Mutating a minibinder against a Bacteroidaceae DnaJ domain protein

The starting design was a 76-residue minibinder with two helices joined by a loop, modelled against a largely helical surface of a DnaJ domain protein from Bacteroidaceae. All structures and binding effects here were computed by a model, and none was measured.

Target sequence: MRLAKWFRWVFPAKNKTNESINIVNSIAKTKKLHKELILYAHPDKHPNNQELATRLSERINENRFNYSELLKLQDIINKELYIKE

Starting binder sequence: SGYAEWIKQITYLNLEFIDILLDHFEKDYENGDLNGELAEVYIKNLVDIIKDGIEDIKYIIKLYIEKIEEEKEENQ

Modelled complex:
Amino acid sequence: MRLAKWFRWVFPAKNKTNESINIVNSIAKTKKLHKELILYAHPDKHPNNQELATRLSERINENRFNYSELLKLQDIINKELYIKE
Amino acid sequence: SGYAEWIKQITYLNLEFIDILLDHFEKDYENGDLNGELAEVYIKNLVDIIKDGIEDIKYIIKLYIEKIEEEKEENQ
Repeated sequence: MRLAKWFRWVFPAKNKTNESINIVNSIAKTKKLHKELILYAHPDKHPNNQELATRLSERINENRFNYSELLKLQDIINKELYIKE
Repeated sequence: SGYAEWIKQITYLNLEFIDILLDHFEKDYENGDLNGELAEVYIKNLVDIIKDGIEDIKYIIKLYIEKIEEEKEENQ
């Protein structure tokens, strides 16, 4: 059995389509969360806590492709920056 | 200024996400893996990211203009 034929037998073409859809949706989901966090942590929105807001914004941008890390940063923003508003 | 750097960073970030999606789209097309369903998913997400990126840049430019006007009034 040729490798390409075996691969299609085990992983049909529809599975490849679903994998690509999942990748696109994951990228889009991460971008959406990144945008939300950047808008909340903008230093000019936190004049009494600009240093923390700046550091969090830098971390958000450093982790722009890492959904799991952005979720952790969301929690930090909610606890440290949002309450102090 | 910090706003000029902020505009630059947000622009690059939006372009990076667009580039990643376009790269995946091109690879799927070249490999013969692109179909109508997947193409609609790519188009929808690219349109959303581009529109959101335009809104982001416009919003930050608005804040920058407002800050310039505040500083001008304080120095008068």

The binder's first helix ran from Trp6, against target His42, to Asp28, hydrogen-bonded to target Ser20. Between them, binder Phe17, Ile20 and Leu21 covered a hydrophobic patch around target Ile27. The loop lay by target Lys16 and Thr17, and the second helix returned along target Ile21, Val24, Ala28, Lys31 and Lys35. Each candidate was built from and compared with the reference, meaning the best design so far.

The first candidate had phenylalanine in place of His24, which rested on target Ile23, and asparagine in place of Leu63, which had no steady target contact. The pair was predicted to be harmless but no better, and was not kept. Phe24 reached target Ile23 and Ile27, but binder Asp28 lost its hydrogen bond to target Ser20, perhaps offsetting the added packing.

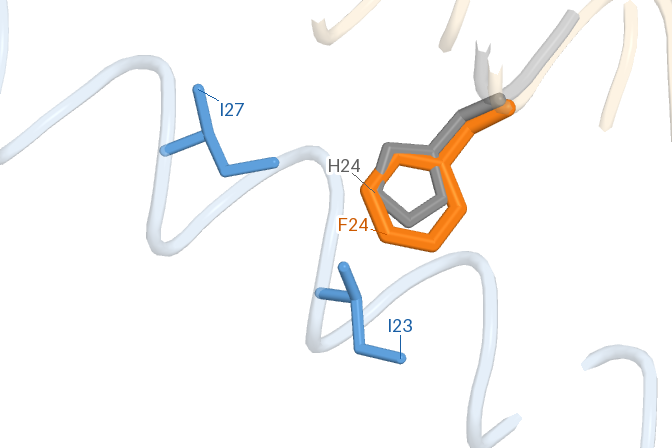
Phenylalanine (orange) in place of binder His24 (gray), with target Ile23 and Ile27 in blue. The close-ups each come from a single predicted structure, whose polar contacts are dashed; the text counts only contacts that most of the models share.

Next came threonine in place of Asn14, which hydrogen-bonded to target Lys31, and glutamate in place of Asp33, which lay against target Lys16. This candidate underperformed in silico. Both new residues only grazed those lysines, and threonine may have been too short to keep the hydrogen bond.

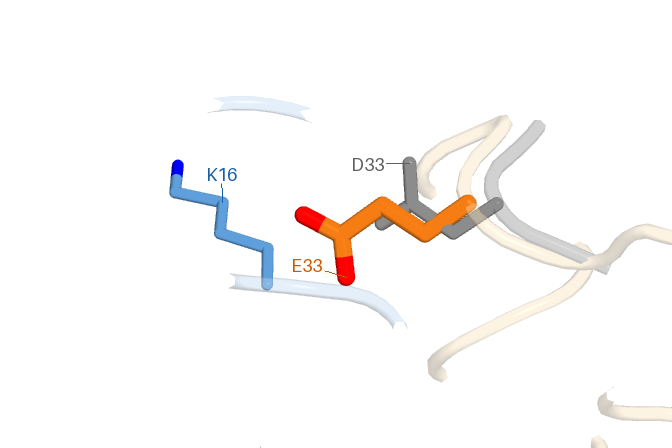
Glutamate in place of binder Asp33, beside target Lys16.

On the second helix, valine went in place of Tyr42 and glutamate in place of Asn45. Both old residues touched target Val24, and Asn45 also met target Ala28. The modelled interaction got much weaker, and the binder could not be placed reliably. Removing a ring and adding a charge beside this nonpolar surface could each have contributed.

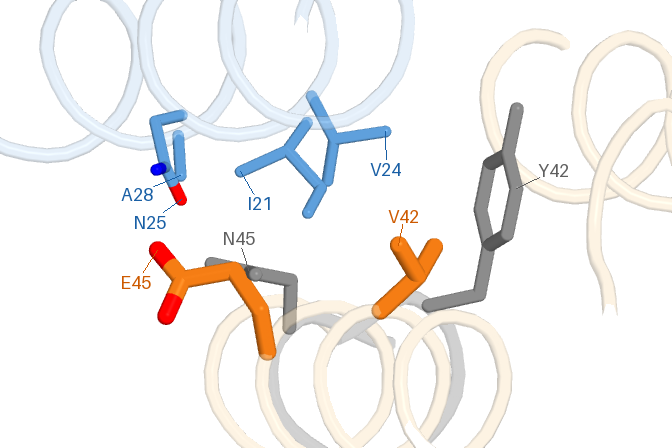
Valine and glutamate in place of binder Tyr42 and Asn45, overlaid on the earlier pose with target Ile21, Val24, Asn25 and Ala28.

Arginine in place of Glu16 was paired with isoleucine in place of Glu37. Glu16 had formed a salt bridge with target Arg64 and touched target Phe65, while Glu37 lay on target Ile21. The predicted effect was negative. Arg16 kept the Phe65 contact but lost the bridge, as expected between like charges, and Ile37 hardly reached Ile21.

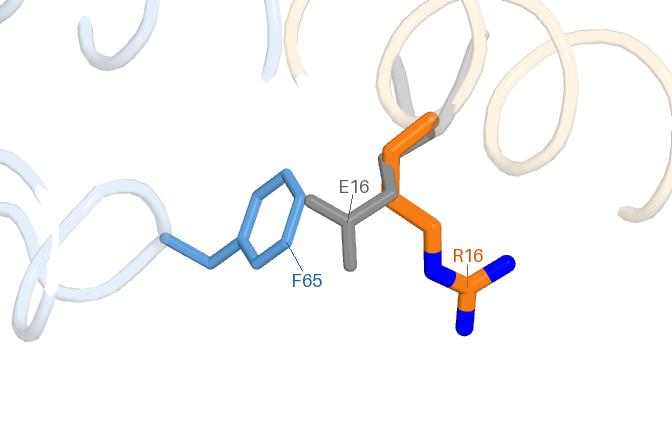
Arginine in place of binder Glu16 near target Phe65, with the old binder overlaid on the new pose.

Another candidate put leucine in place of Glu37, on target Ile21, and histidine in place of Asn45, on target Val24 and Ala28. It roughly tied with the reference in silico and was set aside. Both positions kept their packing, and His45 hydrogen-bonded to target Asn25, a gain possibly cancelled by losing the bond from binder Asp28 to target Ser20.

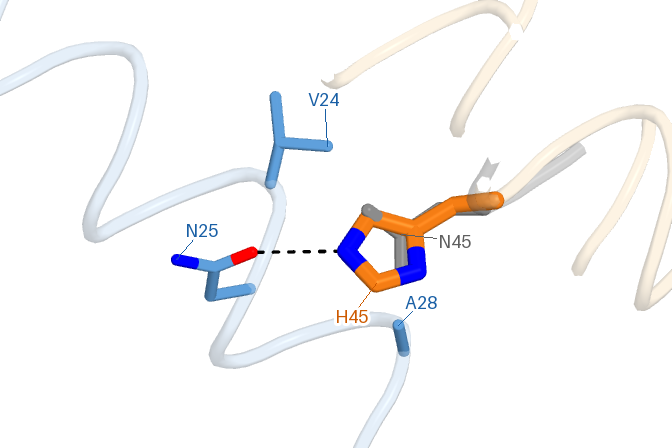
Histidine in place of binder Asn45, with target Val24, Asn25 and Ala28.

Isoleucine was then tried in place of Asp33, beside target Lys16, with phenylalanine in place of Asp56, which was salt-bridged to target Lys35. The modelled interaction got stronger, and this became the reference. Ile33 touched target Ala13 and Lys16 and made a backbone hydrogen bond to target Thr17. Phe56 spread across target Lys35, Ile38 and Leu39. Added nonpolar contact probably outweighed the lost bridge, though neither mutation could be credited alone.

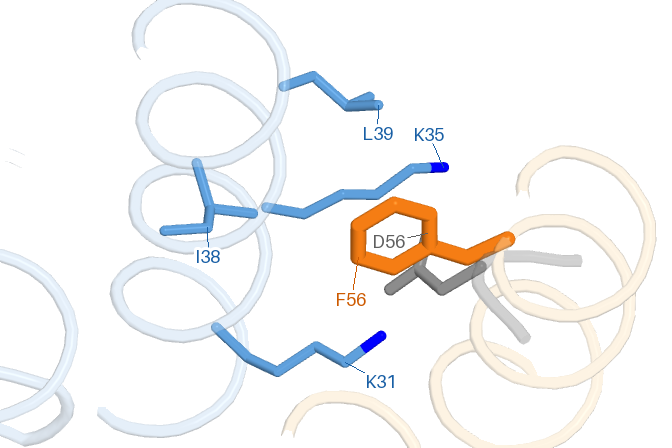
Phenylalanine in place of binder Asp56, with target Lys31, Lys35, Ile38 and Leu39.

A single mutation put valine in place of His24, which by now only brushed target Ile23 and Ile27. It was predicted to be harmful. The valine made no lasting target contact, probably because it was too short to span the gap.

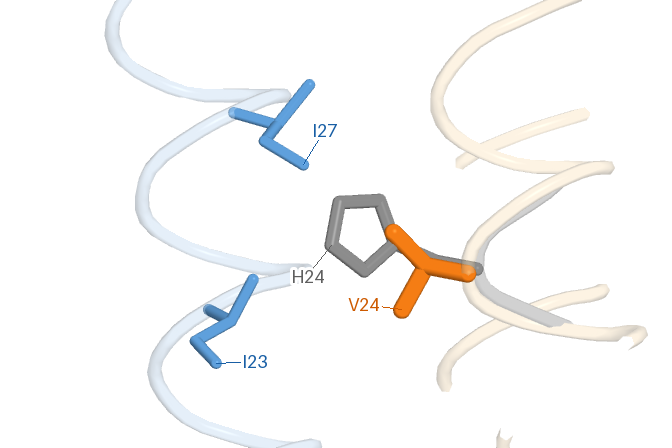
Valine in place of binder His24, with target Ile23 and Ile27.

Lysine in place of His24 changed the same marginal contact. This candidate outperformed the reference in silico and replaced it. Lys24 lay along target Ser20, Ile23 and Val24 and hydrogen-bonded to that serine. A long hydrocarbon stem with a polar tip apparently suited a site where nonpolar residues flank a hydroxyl.

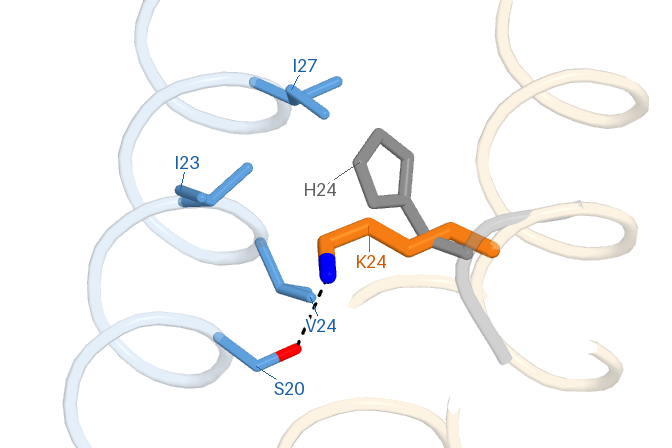
Lysine in place of binder His24, with target Ser20, Ile23, Val24 and Ile27.

Aspartate in place of Glu16, the partner of target Arg64 and Phe65, came with isoleucine in place of Glu37, on target Ile21. The result was less likely to bind, by the model. Asp16 held the salt bridge but lost Phe65, and Ile37 again only skimmed Ile21. Side-chain reach may have mattered at either position.

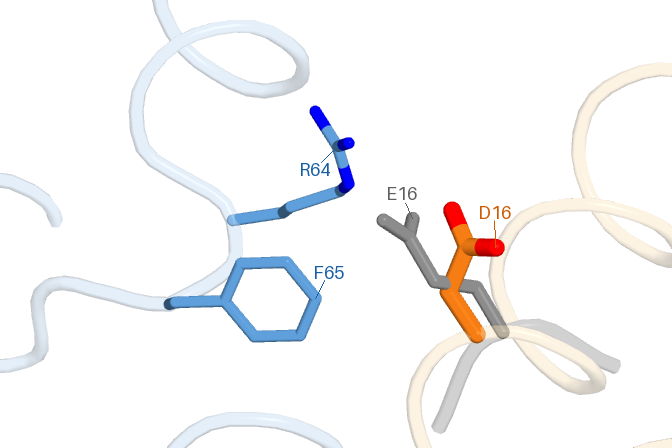
Aspartate in place of binder Glu16, with target Arg64 and Phe65.

Glutamate was tested in place of binder Tyr64, which had no regular contact with the target. The predicted effect was neutral, and the reference stood. The glutamate made no steady contact either, consistent with a position outside the interface.

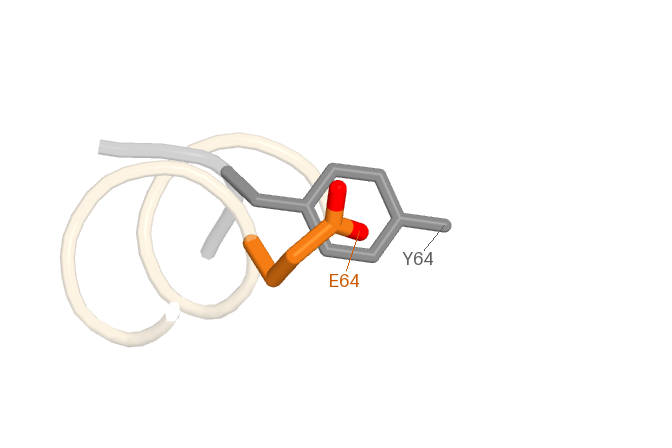
Glutamate in place of binder Tyr64, with the old binder overlaid on the new pose and no target residue near enough to draw.

The next candidate carried tyrosine in place of Gly2, which had no steady partner, and glutamate in place of Phe17, which sat among target Ile27, Lys31, Arg64 and Phe65. It underperformed badly in silico. Tyr2 found target Pro43, but Glu17 retained only Lys31 and Phe65. Trading an aromatic ring for a charge in the hydrophobic patch was the likelier cause.

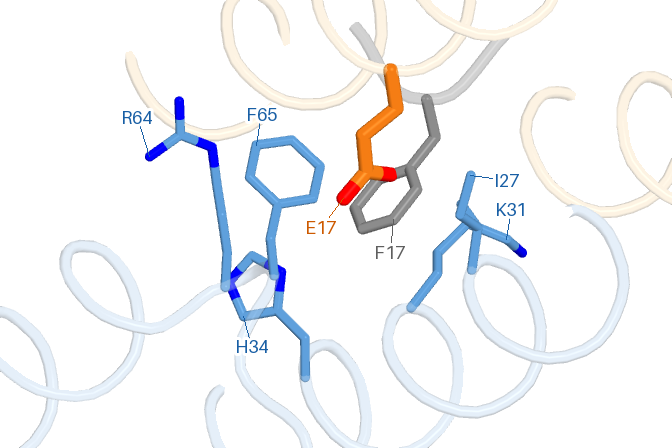
Glutamate in place of binder Phe17, with target Ile27, Lys31, His34, Arg64 and Phe65.

Methionine went in place of Tyr3, which touched target Asp44, and tyrosine in place of Phe56, which covered target Lys35, Ile38 and Leu39. The pair was predicted to be helpful, and both were carried forward. Met3 settled on target His42 and binder Trp6 gained target Ile38, while Tyr56 kept only a glancing contact with Lys35. Packing near the binder's N-terminus may have helped, but several other contacts vanished, so the gain was not clearly explained.

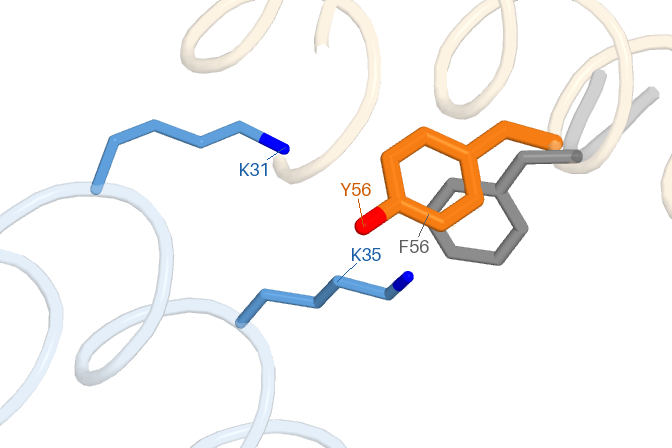
Tyrosine in place of binder Phe56 near target Lys31 and Lys35, with the old binder overlaid on the new pose.

Alanine in place of Asp28, which hydrogen-bonded to target Ser20, was combined with valine in place of Ile49, on target Lys31. The predicted effect was strongly negative. Val49 still met Lys31, but Ala28 lost touch with the target, and binder Lys24 also lost its bond to Ser20. This suggested that Asp28 and Lys24 held the serine cooperatively, although a cost from the valine could not be excluded.

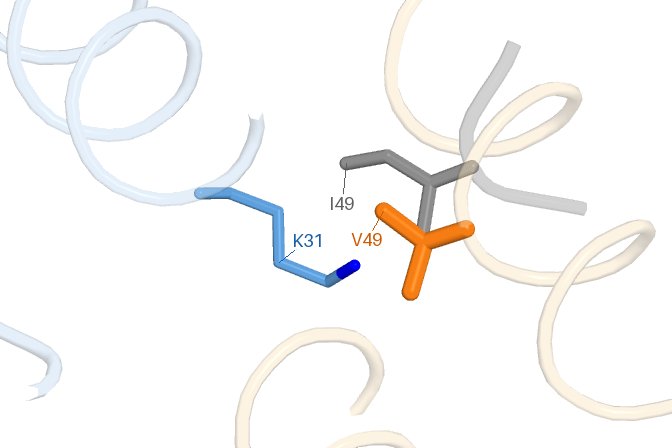
Valine in place of binder Ile49, beside target Lys31.

Two starting residues were then restored: histidine in place of Lys24, which engaged target Ser20, Ile23 and Val24, and aspartate in place of Tyr56, which grazed target Lys35. The modelled interaction got far weaker. Asp56 regained its salt bridge, but His24 made only faint contact with target Ile23 and Ile27. That agreed with the earlier preference for lysine, though position 56 may have shared the loss.

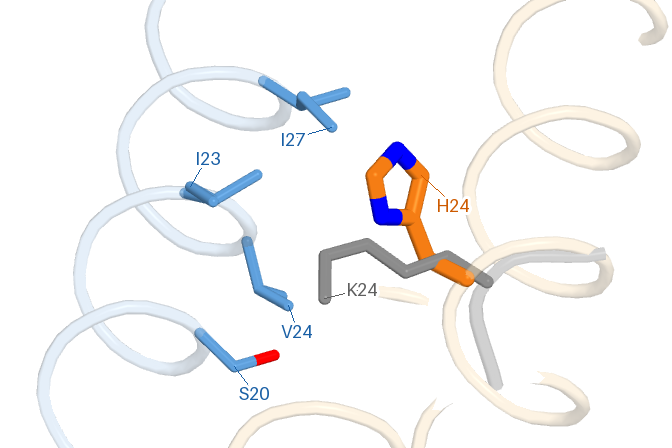
Histidine in place of binder Lys24, with target Ser20, Ile23, Val24 and Ile27.

Asparagine in place of Asp28, bonded to target Ser20, accompanied tyrosine in place of Leu38, which nestled against target Thr17, Ser20 and Ile21. By the model, this candidate was much less likely to bind. No dependable arrangement emerged, so crowding by the larger ring and loss of the charge near binder Lys24 remained conjectures.

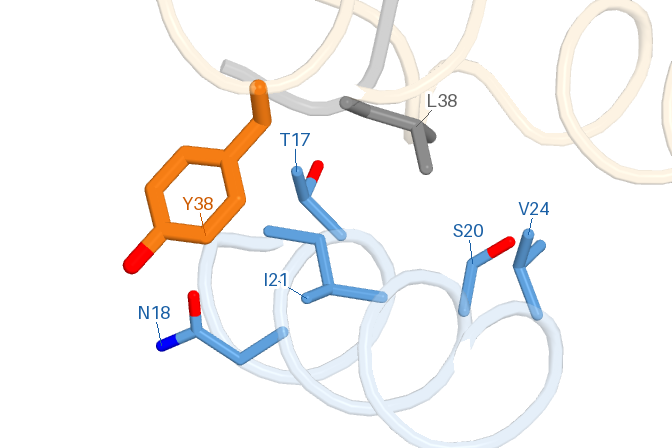
Tyrosine in place of binder Leu38, overlaid on the earlier pose with target Thr17, Asn18, Ser20, Ile21 and Val24.

Arginine in place of Glu16, which contacted target Arg64 and Phe65, was now paired with phenylalanine in place of Tyr56, at the edge of target Lys35. The combination was predicted to be very harmful, and the binder's position was uncertain. Since Phe56 had served in earlier references, repulsion between binder Arg16 and target Arg64 was the more plausible cause.

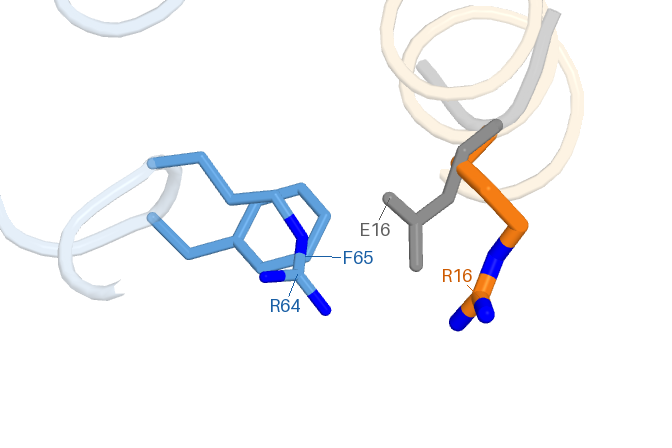
Arginine in place of binder Glu16, with target Arg64 and Phe65.

Leucine went in place of Gln9, which scarcely met target Asn61, and methionine in place of Ile33, which lay against target Lys16 and Thr17. The candidate underperformed by a wide margin in silico. Leu9 stayed marginal, while Met33 kept Lys16 but lost both the packing and the backbone hydrogen bond at Thr17. Binder Phe17 and Leu21 also came off target Ile27. The branched isoleucine may have held the loop in a more suitable shape.

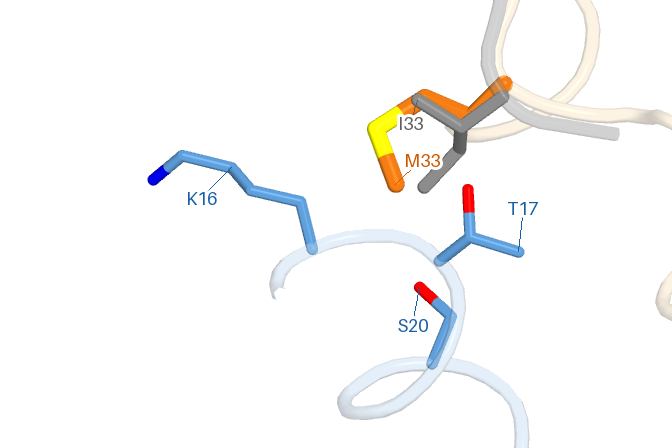
Methionine in place of binder Ile33, with target Lys16, Thr17 and Ser20.

Tyrosine in place of Phe17, among target Ile27, Lys31, Arg64 and Phe65, came with alanine in place of Glu37, on target Ile21. The modelled interaction got much weaker, leaving no trustworthy complex to inspect. The added hydroxyl may have fitted the patch poorly, or alanine may have left Ile21 uncovered.

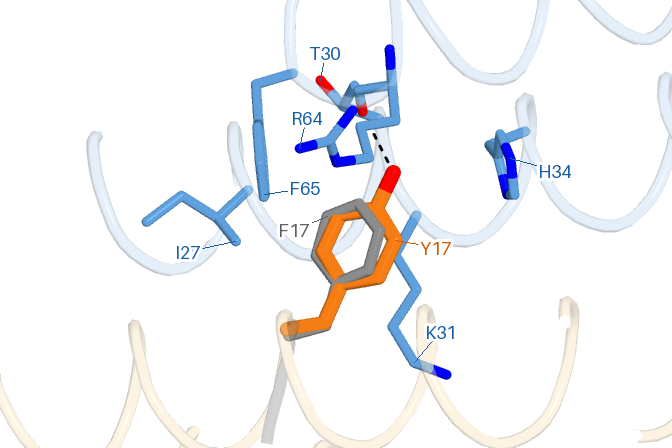
Tyrosine in place of binder Phe17, with target Ile27, Thr30, Lys31, His34, Arg64 and Phe65.

The best design overall carried methionine in place of Tyr3, lysine in place of His24, isoleucine in place of Asp33 and tyrosine in place of Asp56. It far outperformed the starting design in silico, and its interface was predicted with confidence.

Final binder sequence: SGMAEWIKQITYLNLEFIDILLDKFEKDYENGILNGELAEVYIKNLVDIIKDGIEYIKYIIKLYIEKIEEEKEENQ

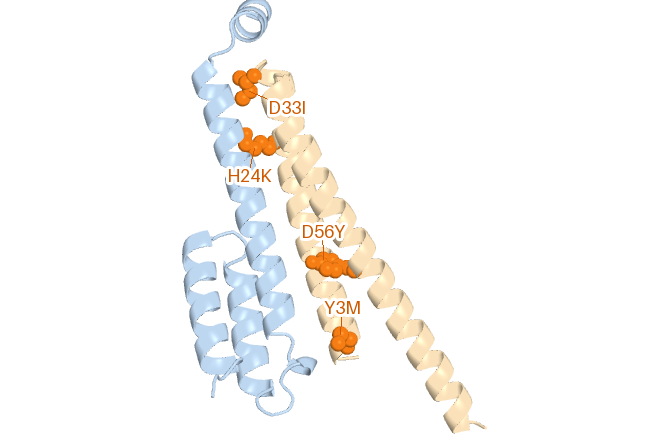
The whole final complex, with the target pale blue, the binder pale orange and the side chains that differ from the start as orange spheres.

Taken together, the predictions favored a binder that covered the target's hydrophobic stretch and made polar contacts along its edges. On the first helix, that meant phenylalanine at 17 against target Ile27 and Phe65, and glutamate at 16, long enough to touch Phe65 while pairing with target Arg64. Lysine at 24, the only gain isolated by a single mutation, shared target Ser20 with aspartate at 28. In the loop, isoleucine at 33 was favored beside target Lys16 and Thr17.

On the second helix, the favored designs kept Glu37, Leu38 and Tyr42 over target Ile21 and Val24, and the final one paired binder Asp52 with target Lys31 and Lys35. An aromatic residue at binder position 56 and methionine at 3 accompanied gains, while positions 63 and 64 tolerated polar replacements. The predictions disfavored a short side chain such as valine at 24. On the less certain evidence of paired mutations, they also argued against a positive charge at 16, a charge or hydroxyl at 17, loss of the acid at 28, isoleucine at 37, a bulky ring at 38 and a small residue at 42.